# Designing a minibinder against a Mycoplasma DUF1934 protein

The target is a DUF1934 domain-containing protein from Mycoplasma, and the sequence used here may be a single domain of it.

Target sequence: MSKKITFVSNINHNGDTQEISFEAAVEITTYEGFTVYEFKEPNMNVMNRIEIAPEYANIFAGPSTINLELNKTIAIQYETPQGILLLDSYLEEMDCTDENNVKFQYTLSQQDQIVGRYNITLKIEG

Starting binder, 78 residues: NEREERRRLREELLEAYFELREVAEEAGNEEAAFPLANAALAFLAAGPGGNEEVDKFMRKLLKRMRKMIKKFKKEIEQ

This is the structural model for those sequences.
């Protein structure tokens, strides 16, 4: 019943790489063909929902939403306390054959300039 | 505590991002600000989480952004 997610994000911006990682208790469900991972991020205390499918991903972190479609540029509105940021997302790779070891890679761009490339790993134990 | 400090750091980084974009546009030199502003946006948009290494990078980034904001404000005053 109680499972743990290890979330790792490797962020690349202009050759600079940084890593964000944490562990949290996770609830895993199925919704409309997605595997859904819900957890509370322990450092910022923000509720997260990540929806994963072979050609799609949706990332909800508090008020922020990133919609991803494999090999397709998607216009998204990223909400912040200071206003809405208009970004383009592009899902480059998705490996969700094992729902306990999901890996995907995407970019975010603004005005046709890549803002960052993100490599995400979701590992489930328990 | 560390959680509150991380939240405030991200709030300050977001405030600096918007201010840098604004003053760079007013100074007529948005291209000079793009690398730094885009780096800040990349970390703000990456979603949840953090650790000491990320916090150190964000603090360095915030410092550089504030320095550039100050430079642009002086240019505007001319």
């Amino acid at each position: 019943m109680s499972k743990k997610i290890t979330f790792v994000s490797n962020i690349n911006h202009n050759g600079d790489t940084q890593e964000i990682s944490f562990e949290a208790a996770v609830e895993i469900t199925t919704y409309e063909g997605f595997t859904v991972y819900e957890f509370k991020e322990p450092n910022m205390n923000v509720m997260n929902r990540i929806e994963i499918a072979p050609e799609y991903a949706n990332i909800f972190a508090g008020p922020s939403t990133i919609n991803l479609e494999l090999n397709k540029t998607i216009a998204i509105q990223y909400e912040t306390p200071q206003g809405i940021l208009l970004l383009d997302s592009y899902l480059e790779e998705m490996d969700c054959t094992d729902e306990n070891n999901v890996k995907f890679q995407y970019t975010l761009s603004q005005q046709d300039q890549i803002v960052g490339r993100y490599n995400i790993t979701l590992k489930i134990e328990g | 505590n560390e959680r509150e400090e991380r939240r405030r750091l991200r709030e300050e980084l977001l405030e600096a991002y918007f201010e840098l974009r604004e003053v760079a546009e007013e100074a007529g030199n948005e291209e000079a600000a793009f690398p730094l502003a885009n780096a800040a946006l990349a970390f703000l948009a990456a979603g949840p989480g953090g650790n000491e290494e990320v916090d150190k990078f964000m603090r360095k980034l915030l410092k550089r952004m504030r320095k550039m904001i100050k430079k642009f404000k002086k240019e505007i005053e001319q």

The site is built mainly from strands, bearing hydrophobic and aromatic residues such as I11, I20, F22, Y78, L85 and Y118, with loops that include M44 and Q82. The binder meets it with three helices and the loop between helices 2 and 3.

All structures and binding changes described here are computed predictions, and none has been confirmed by measurement. Each design is made from the best one so far, called the reference, and compared with it.

## L to A at position 14, A to I at position 42

Modelled with the target, this design is seemingly a weaker binder than the start, which remains the reference. Binder L14, in helix 1, rests on target T80 and Q82. Binder A42, in helix 2, lies against target H13 and V115, with a backbone hydrogen bond to Y118. The variant has no reliable pose, so lost packing at 14 and crowding at 42 are both possible causes.

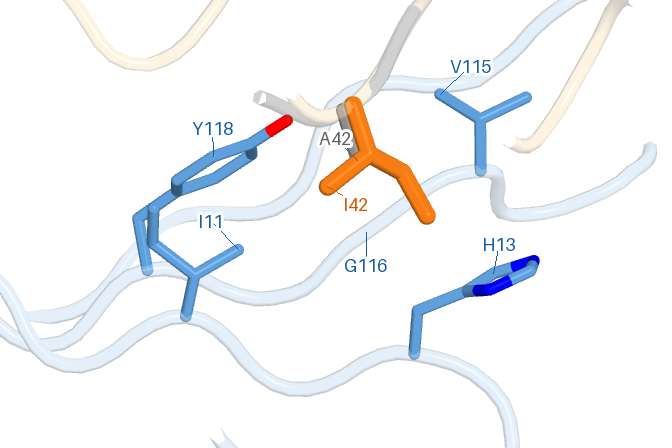
A to I at position 42 near target H13, V115 and Y118, with the old side chain gray, the new one orange and target residues blue. Each close-up shows one of several predicted models, with close polar atoms joined by dashes; a bond that most other predictions lack is treated as absent in the text.

## R to I at position 3

Carrying isoleucine here, the binder is probably stronger, and this design becomes the reference. In helix 1, R3 lies against target M44 and N45, whereas I3 contacts M44 alone. Binder R6 also gains a hydrogen bond to the backbone of target N43. A hydrophobic side chain plausibly suits the methionine better than a charged one.

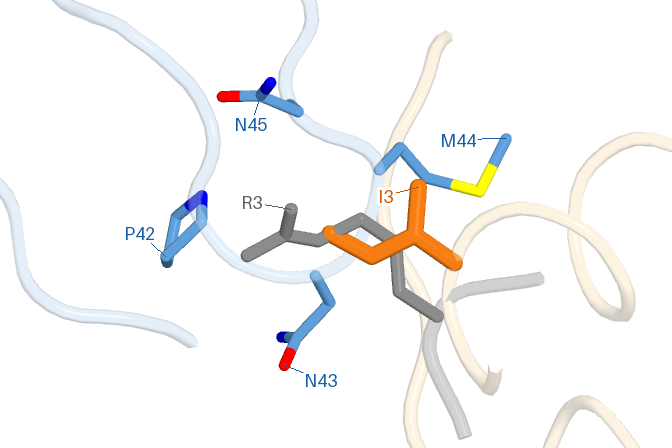
R to I at position 3 beside target P42, N43, M44 and N45.

## F to H at position 18, F to R at position 34

Against the reference, this design wins on predicted affinity, and both mutations are kept. H18, in helix 1, retains the phenylalanine's contacts with target Q82 and L85. R34, in helix 2, packs against target Q113, which F34 only grazes. Nearby, binder F43 and F57 pick up target H13, while binder A39 loses its backbone hydrogen bond to it. Neither mutation can be credited alone.

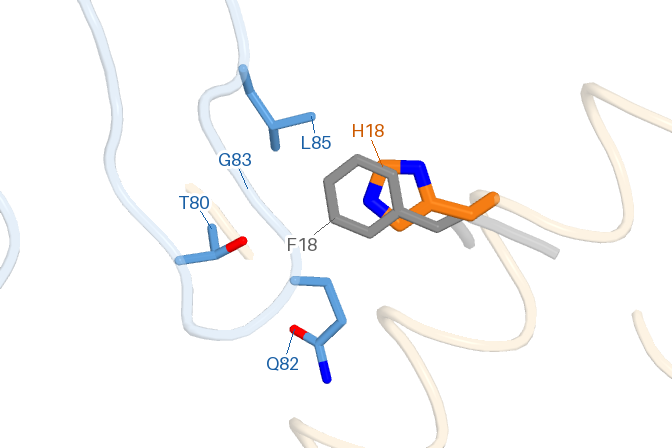
F to H at position 18 with target T80, Q82, G83 and L85.

## G to A at position 50

This loop mutation is predicted to help binding and is carried forward. A50 preserves the glycine's backbone hydrogen bond to target N43 and adds contact with target M44. The methyl group may fill a small gap while stiffening the loop. Elsewhere, binder L41 gains target L85, and binder L44 loses its backbone hydrogen bond to target Y78.

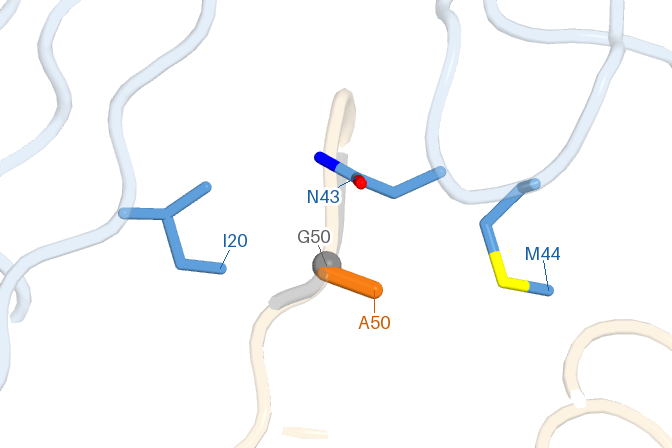
G to A at position 50 with target I20, N43 and M44.

## A to E at position 45

After this mutation, the binder is expected to hold the target far more loosely, so it is dropped. A45, in helix 2, sits against target Y78, and with glutamate the complex cannot be modelled reliably. A longer, charged side chain probably fits poorly against this aromatic surface.

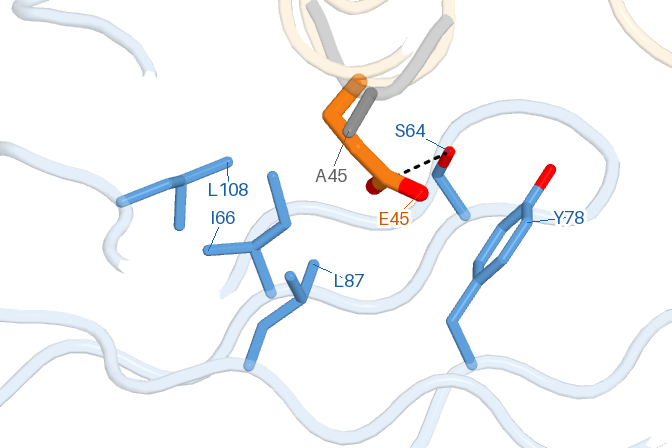
A to E at position 45 among target I66, Y78, L87 and L108.

## R to Q at position 34, A to L at position 50

In the model, this design appears a much weaker binder, and the reference stands. Q34 stays against target Q113 and adds a hydrogen bond to it. L50 keeps the backbone bond to target N43 but loses alanine's contact with M44, and binder A42 loses target H13. Leucine may be too bulky for the loop, though the pair does not isolate it.

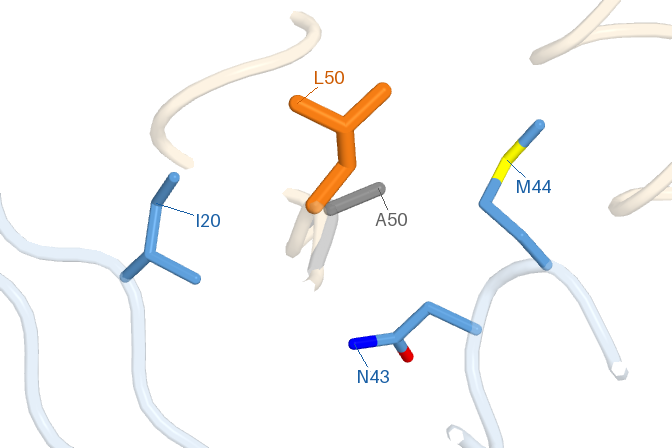
A to L at position 50 with target I20, N43 and M44.

## E to D at position 15

With aspartate here, the binder is probably no different in affinity, and E15 stays. Both acids only brush target Q82 from helix 1, so shortening the side chain changes little.

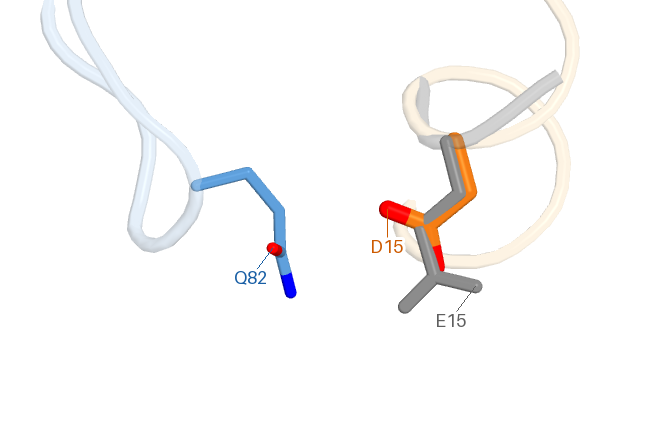
E to D at position 15 near target Q82.

## A to K at position 46

Lysine loses heavily to the reference on predicted affinity and is discarded. A46, in the loop after helix 2, nestles against target I11. The variant has no dependable pose, but a long, charged side chain is presumably hard to accommodate at this hydrophobic contact.

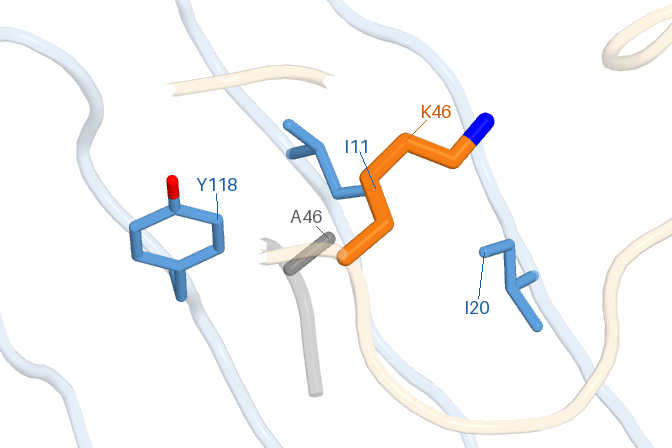
A to K at position 46, laid onto the reference pose, with target I11, I20 and Y118.

## V to Y at position 54

This mutation is predicted to hinder binding severely and is not kept. V54, in helix 3, meets target I20, and tyrosine reaches Q18 as well. However, binder P48 loses target I59 and A61, and binder F57 loses target H13. The ring may prop the binder away from the strands.

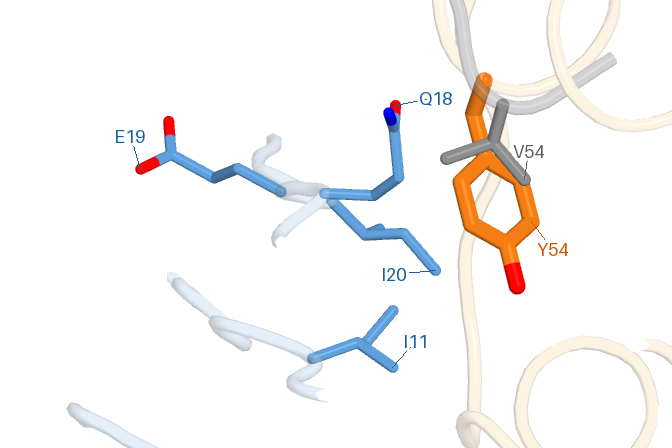
V to Y at position 54 with target I11, Q18, E19 and I20.

## P to S at position 48, V to E at position 54

After these mutations, the modelled binder grips much more loosely, and both are dropped. Loop residue P48 sits among target F7, F22, N48, I59 and A61, while V54 covers target I20. No convincing pose remains. Both mutations put polar groups at largely hydrophobic contacts, and serine also removes proline's rigidity, so either could be responsible.

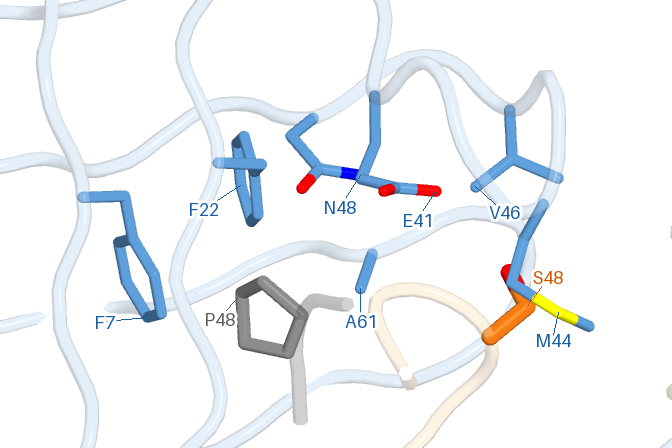
P to S at position 48, laid onto the reference pose, with target F7, F22, N48 and A61.

## A to W at position 42, L to E at position 44

This helix 2 design is seemingly a far weaker binder when modelled, leaving the reference unchanged. The binder docks differently. W42 abandons alanine's place by target H13, V115 and Y118 for the patch around F7, F22 and I59, and hydrogen-bonds to target N48. E44 lands on target I20, whereas L44 only skims Y78 and L85. The original pose may have no room for tryptophan.

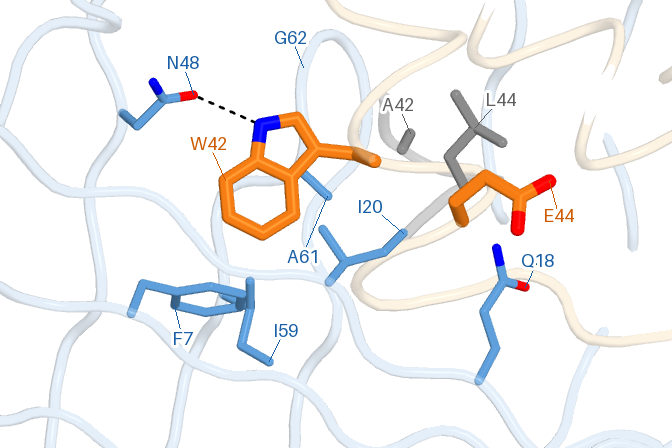
A to W at position 42 and L to E at position 44, with the old binder laid onto the new pose, near target F7, I20, N48 and I59.

## Y to Q at position 17

Carrying glutamine, the binder is probably much weaker, so Y17 stays. From helix 1, the tyrosine lies on target L85 and hydrogen-bonds to Q110. Glutamine loses that bond and hardly reaches L85, and binder L41 loses both target residues too. The ring seems to support a small cluster of contacts.

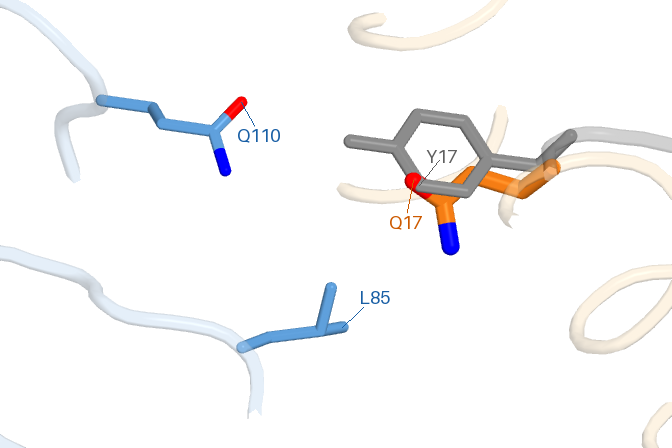
Y to Q at position 17 with target L85 and Q110.

## A to K at position 39, F to V at position 57

This pair beats the reference on predicted affinity and replaces it. In helix 2, A39 scarcely meets target H13, but K39 lies along it and forms a salt bridge with target D16. In helix 3, position 57 trades target H13 for Q18. The charge pairing is an attractive explanation, but the valine may contribute too.

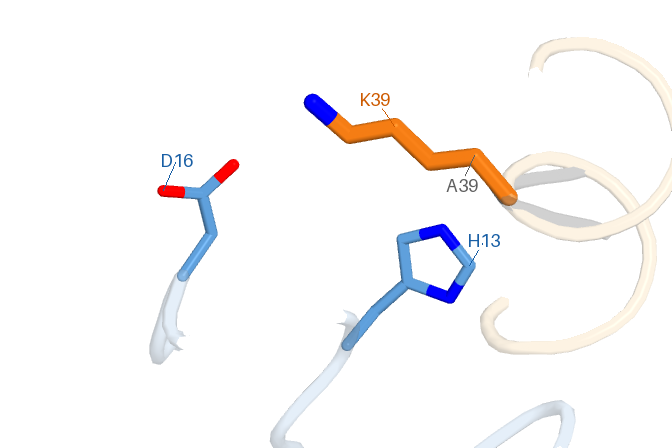
A to K at position 39 with target H13 and D16.

## I to Y at position 3

Tyrosine is predicted to be neutral for binding, and I3 is retained. In the current reference, isoleucine touches target M44 and N45, and tyrosine adds N43 without evident benefit. Either uncharged side chain appears to cover the methionine adequately.

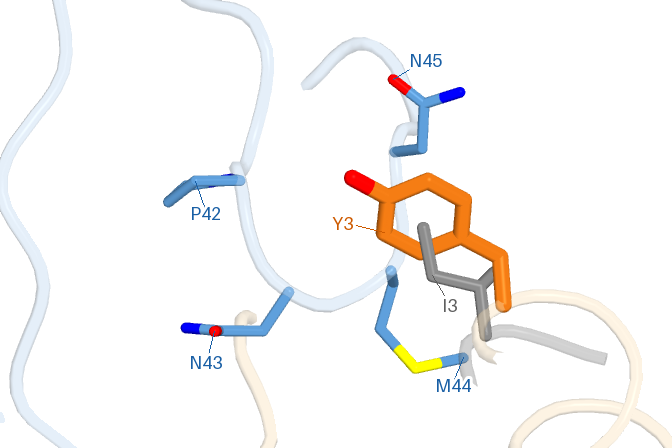
I to Y at position 3 beside target P42, N43, M44 and N45.

## E to Q at position 11, A to I at position 42

With these mutations, the binder is expected to hold on far less tightly, and neither is kept. In helix 1, Q11 largely gives up glutamate's contact with target Q82. I42 keeps target H13 and the backbone bond to Y118 and adds V115, but binder K39 comes off H13. Every design that enlarges position 42 fares worse, suggesting crowding, though each carries a second mutation.

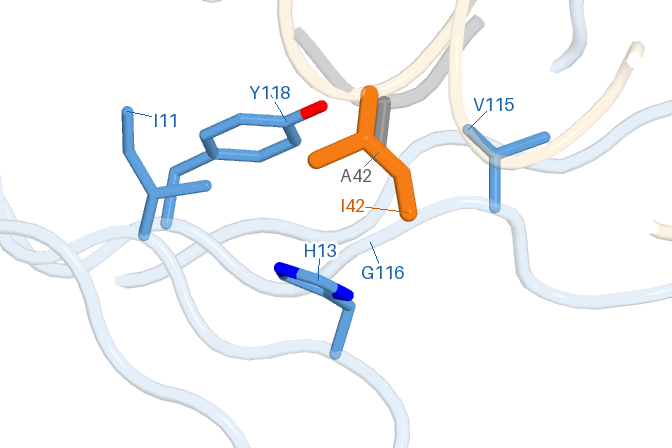
A to I at position 42 with target I11, H13, V115 and Y118.

## A to L at position 50, E to N at position 53

Modelled in the complex, this design looks much weaker and is set aside. L50 again keeps the backbone bond to target N43 and loses M44, which binder R10 now loses as well. Position 53, in helix 3, only grazes target Q18 with either residue. Two poor designs sharing leucine make it the likelier cause.

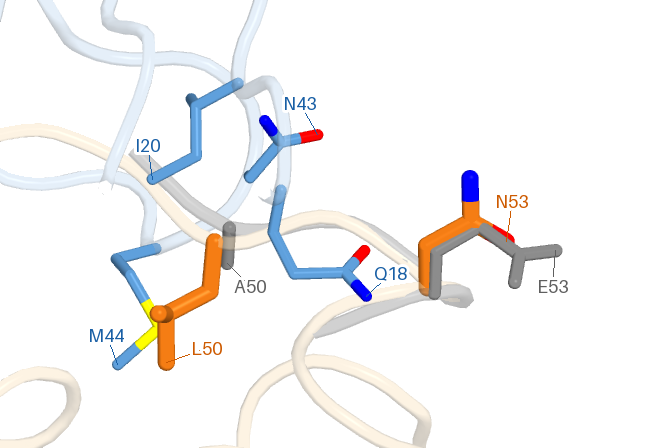
A to L at position 50 and E to N at position 53 with target Q18, I20, N43 and M44.

## N to I at position 38, V to F at position 57

Carrying this pair, the binder is probably weaker, and the reference holds. N38, in helix 2, hydrogen-bonds to target Q113 and touches V115. Isoleucine contacts both and adds H13, but cannot make that bond. F57 loosens valine's contact with target Q18, and binder Y17 loses target L85. Either mutation could account for the decline.

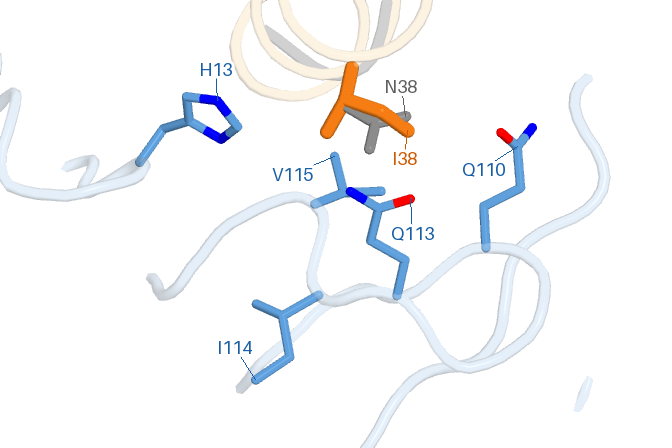
N to I at position 38 with target H13, Q110, Q113 and V115.

## R to A at position 34

Alanine ties with the reference on predicted affinity, so R34 stays. The arginine's contact with target Q113 disappears with nothing steady in its place, suggesting that it contributes little. This also points further toward L50 as the problem in the design with Q34.

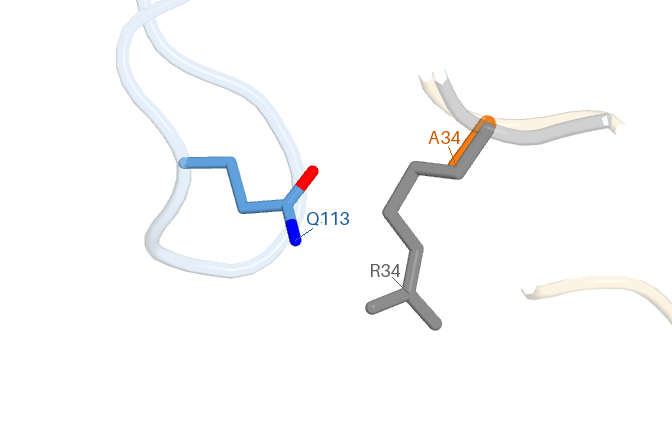
R to A at position 34 near target Q113.

## R to Y at position 7, R to N at position 10

Together, these helix 1 mutations are predicted to hinder binding greatly, and they are dropped. R7 hydrogen-bonds to the backbone of target M44, and R10 lies against the same residue. The variant yields no trustworthy pose. Long, flexible arginines may be needed to reach this loop, though their separate roles are unresolved.

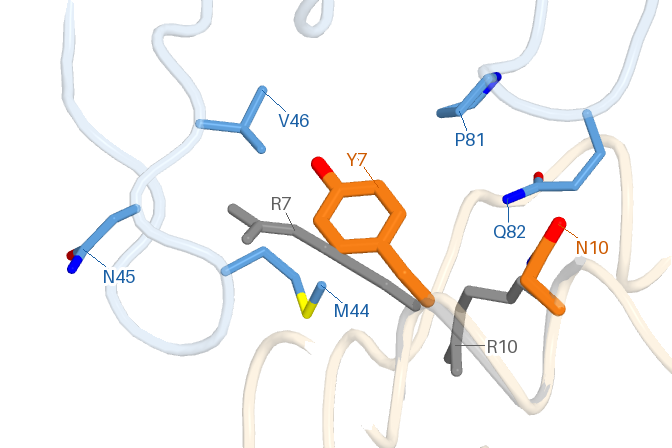
R to Y at position 7 and R to N at position 10 with target M44, N45, P81 and Q82.

## The final design

The best design carries I3, H18, R34, K39, A50 and V57. It is predicted to bind far better than the start, with a confidently modelled interface.

Final sequence: NEIEERRRLREELLEAYHELREVAEEAGNEEAARPLANKALAFLAAGPGANEEVDKVMRKLLKRMRKMIKKFKKEIEQ

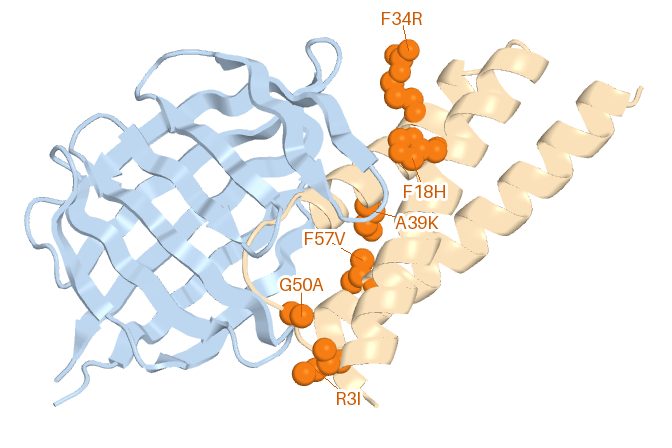
The final complex, with the target pale blue, the binder pale orange and side chains that differ from the start as orange spheres.

## What this target wants

The predictions favor small residues where the binder lies close: alanine at 45 against target Y78, at 46 against I11, at 50 against M44 and probably at 42 against H13. They also favor compact hydrophobic contacts, with valine at 54 on target I20 and, less certainly, proline at 48 on F7 and F22.

In helix 1, they favor tyrosine at 17 to span target L85 and Q110, and isoleucine or tyrosine at 3 over target M44. On the evidence of paired mutations, binder R7, R10, L14 and N38 are worth keeping, as is K39, which pairs with target D16, together with V57. Positions 15 and 34 appear more forgiving.

The mutations to avoid are those that put bulk or charge at 45, 46 or 54, and probably bulk at 42 or 50. A larger side chain can touch more of the target and still lower predicted affinity, apparently by costing its neighbours their contacts.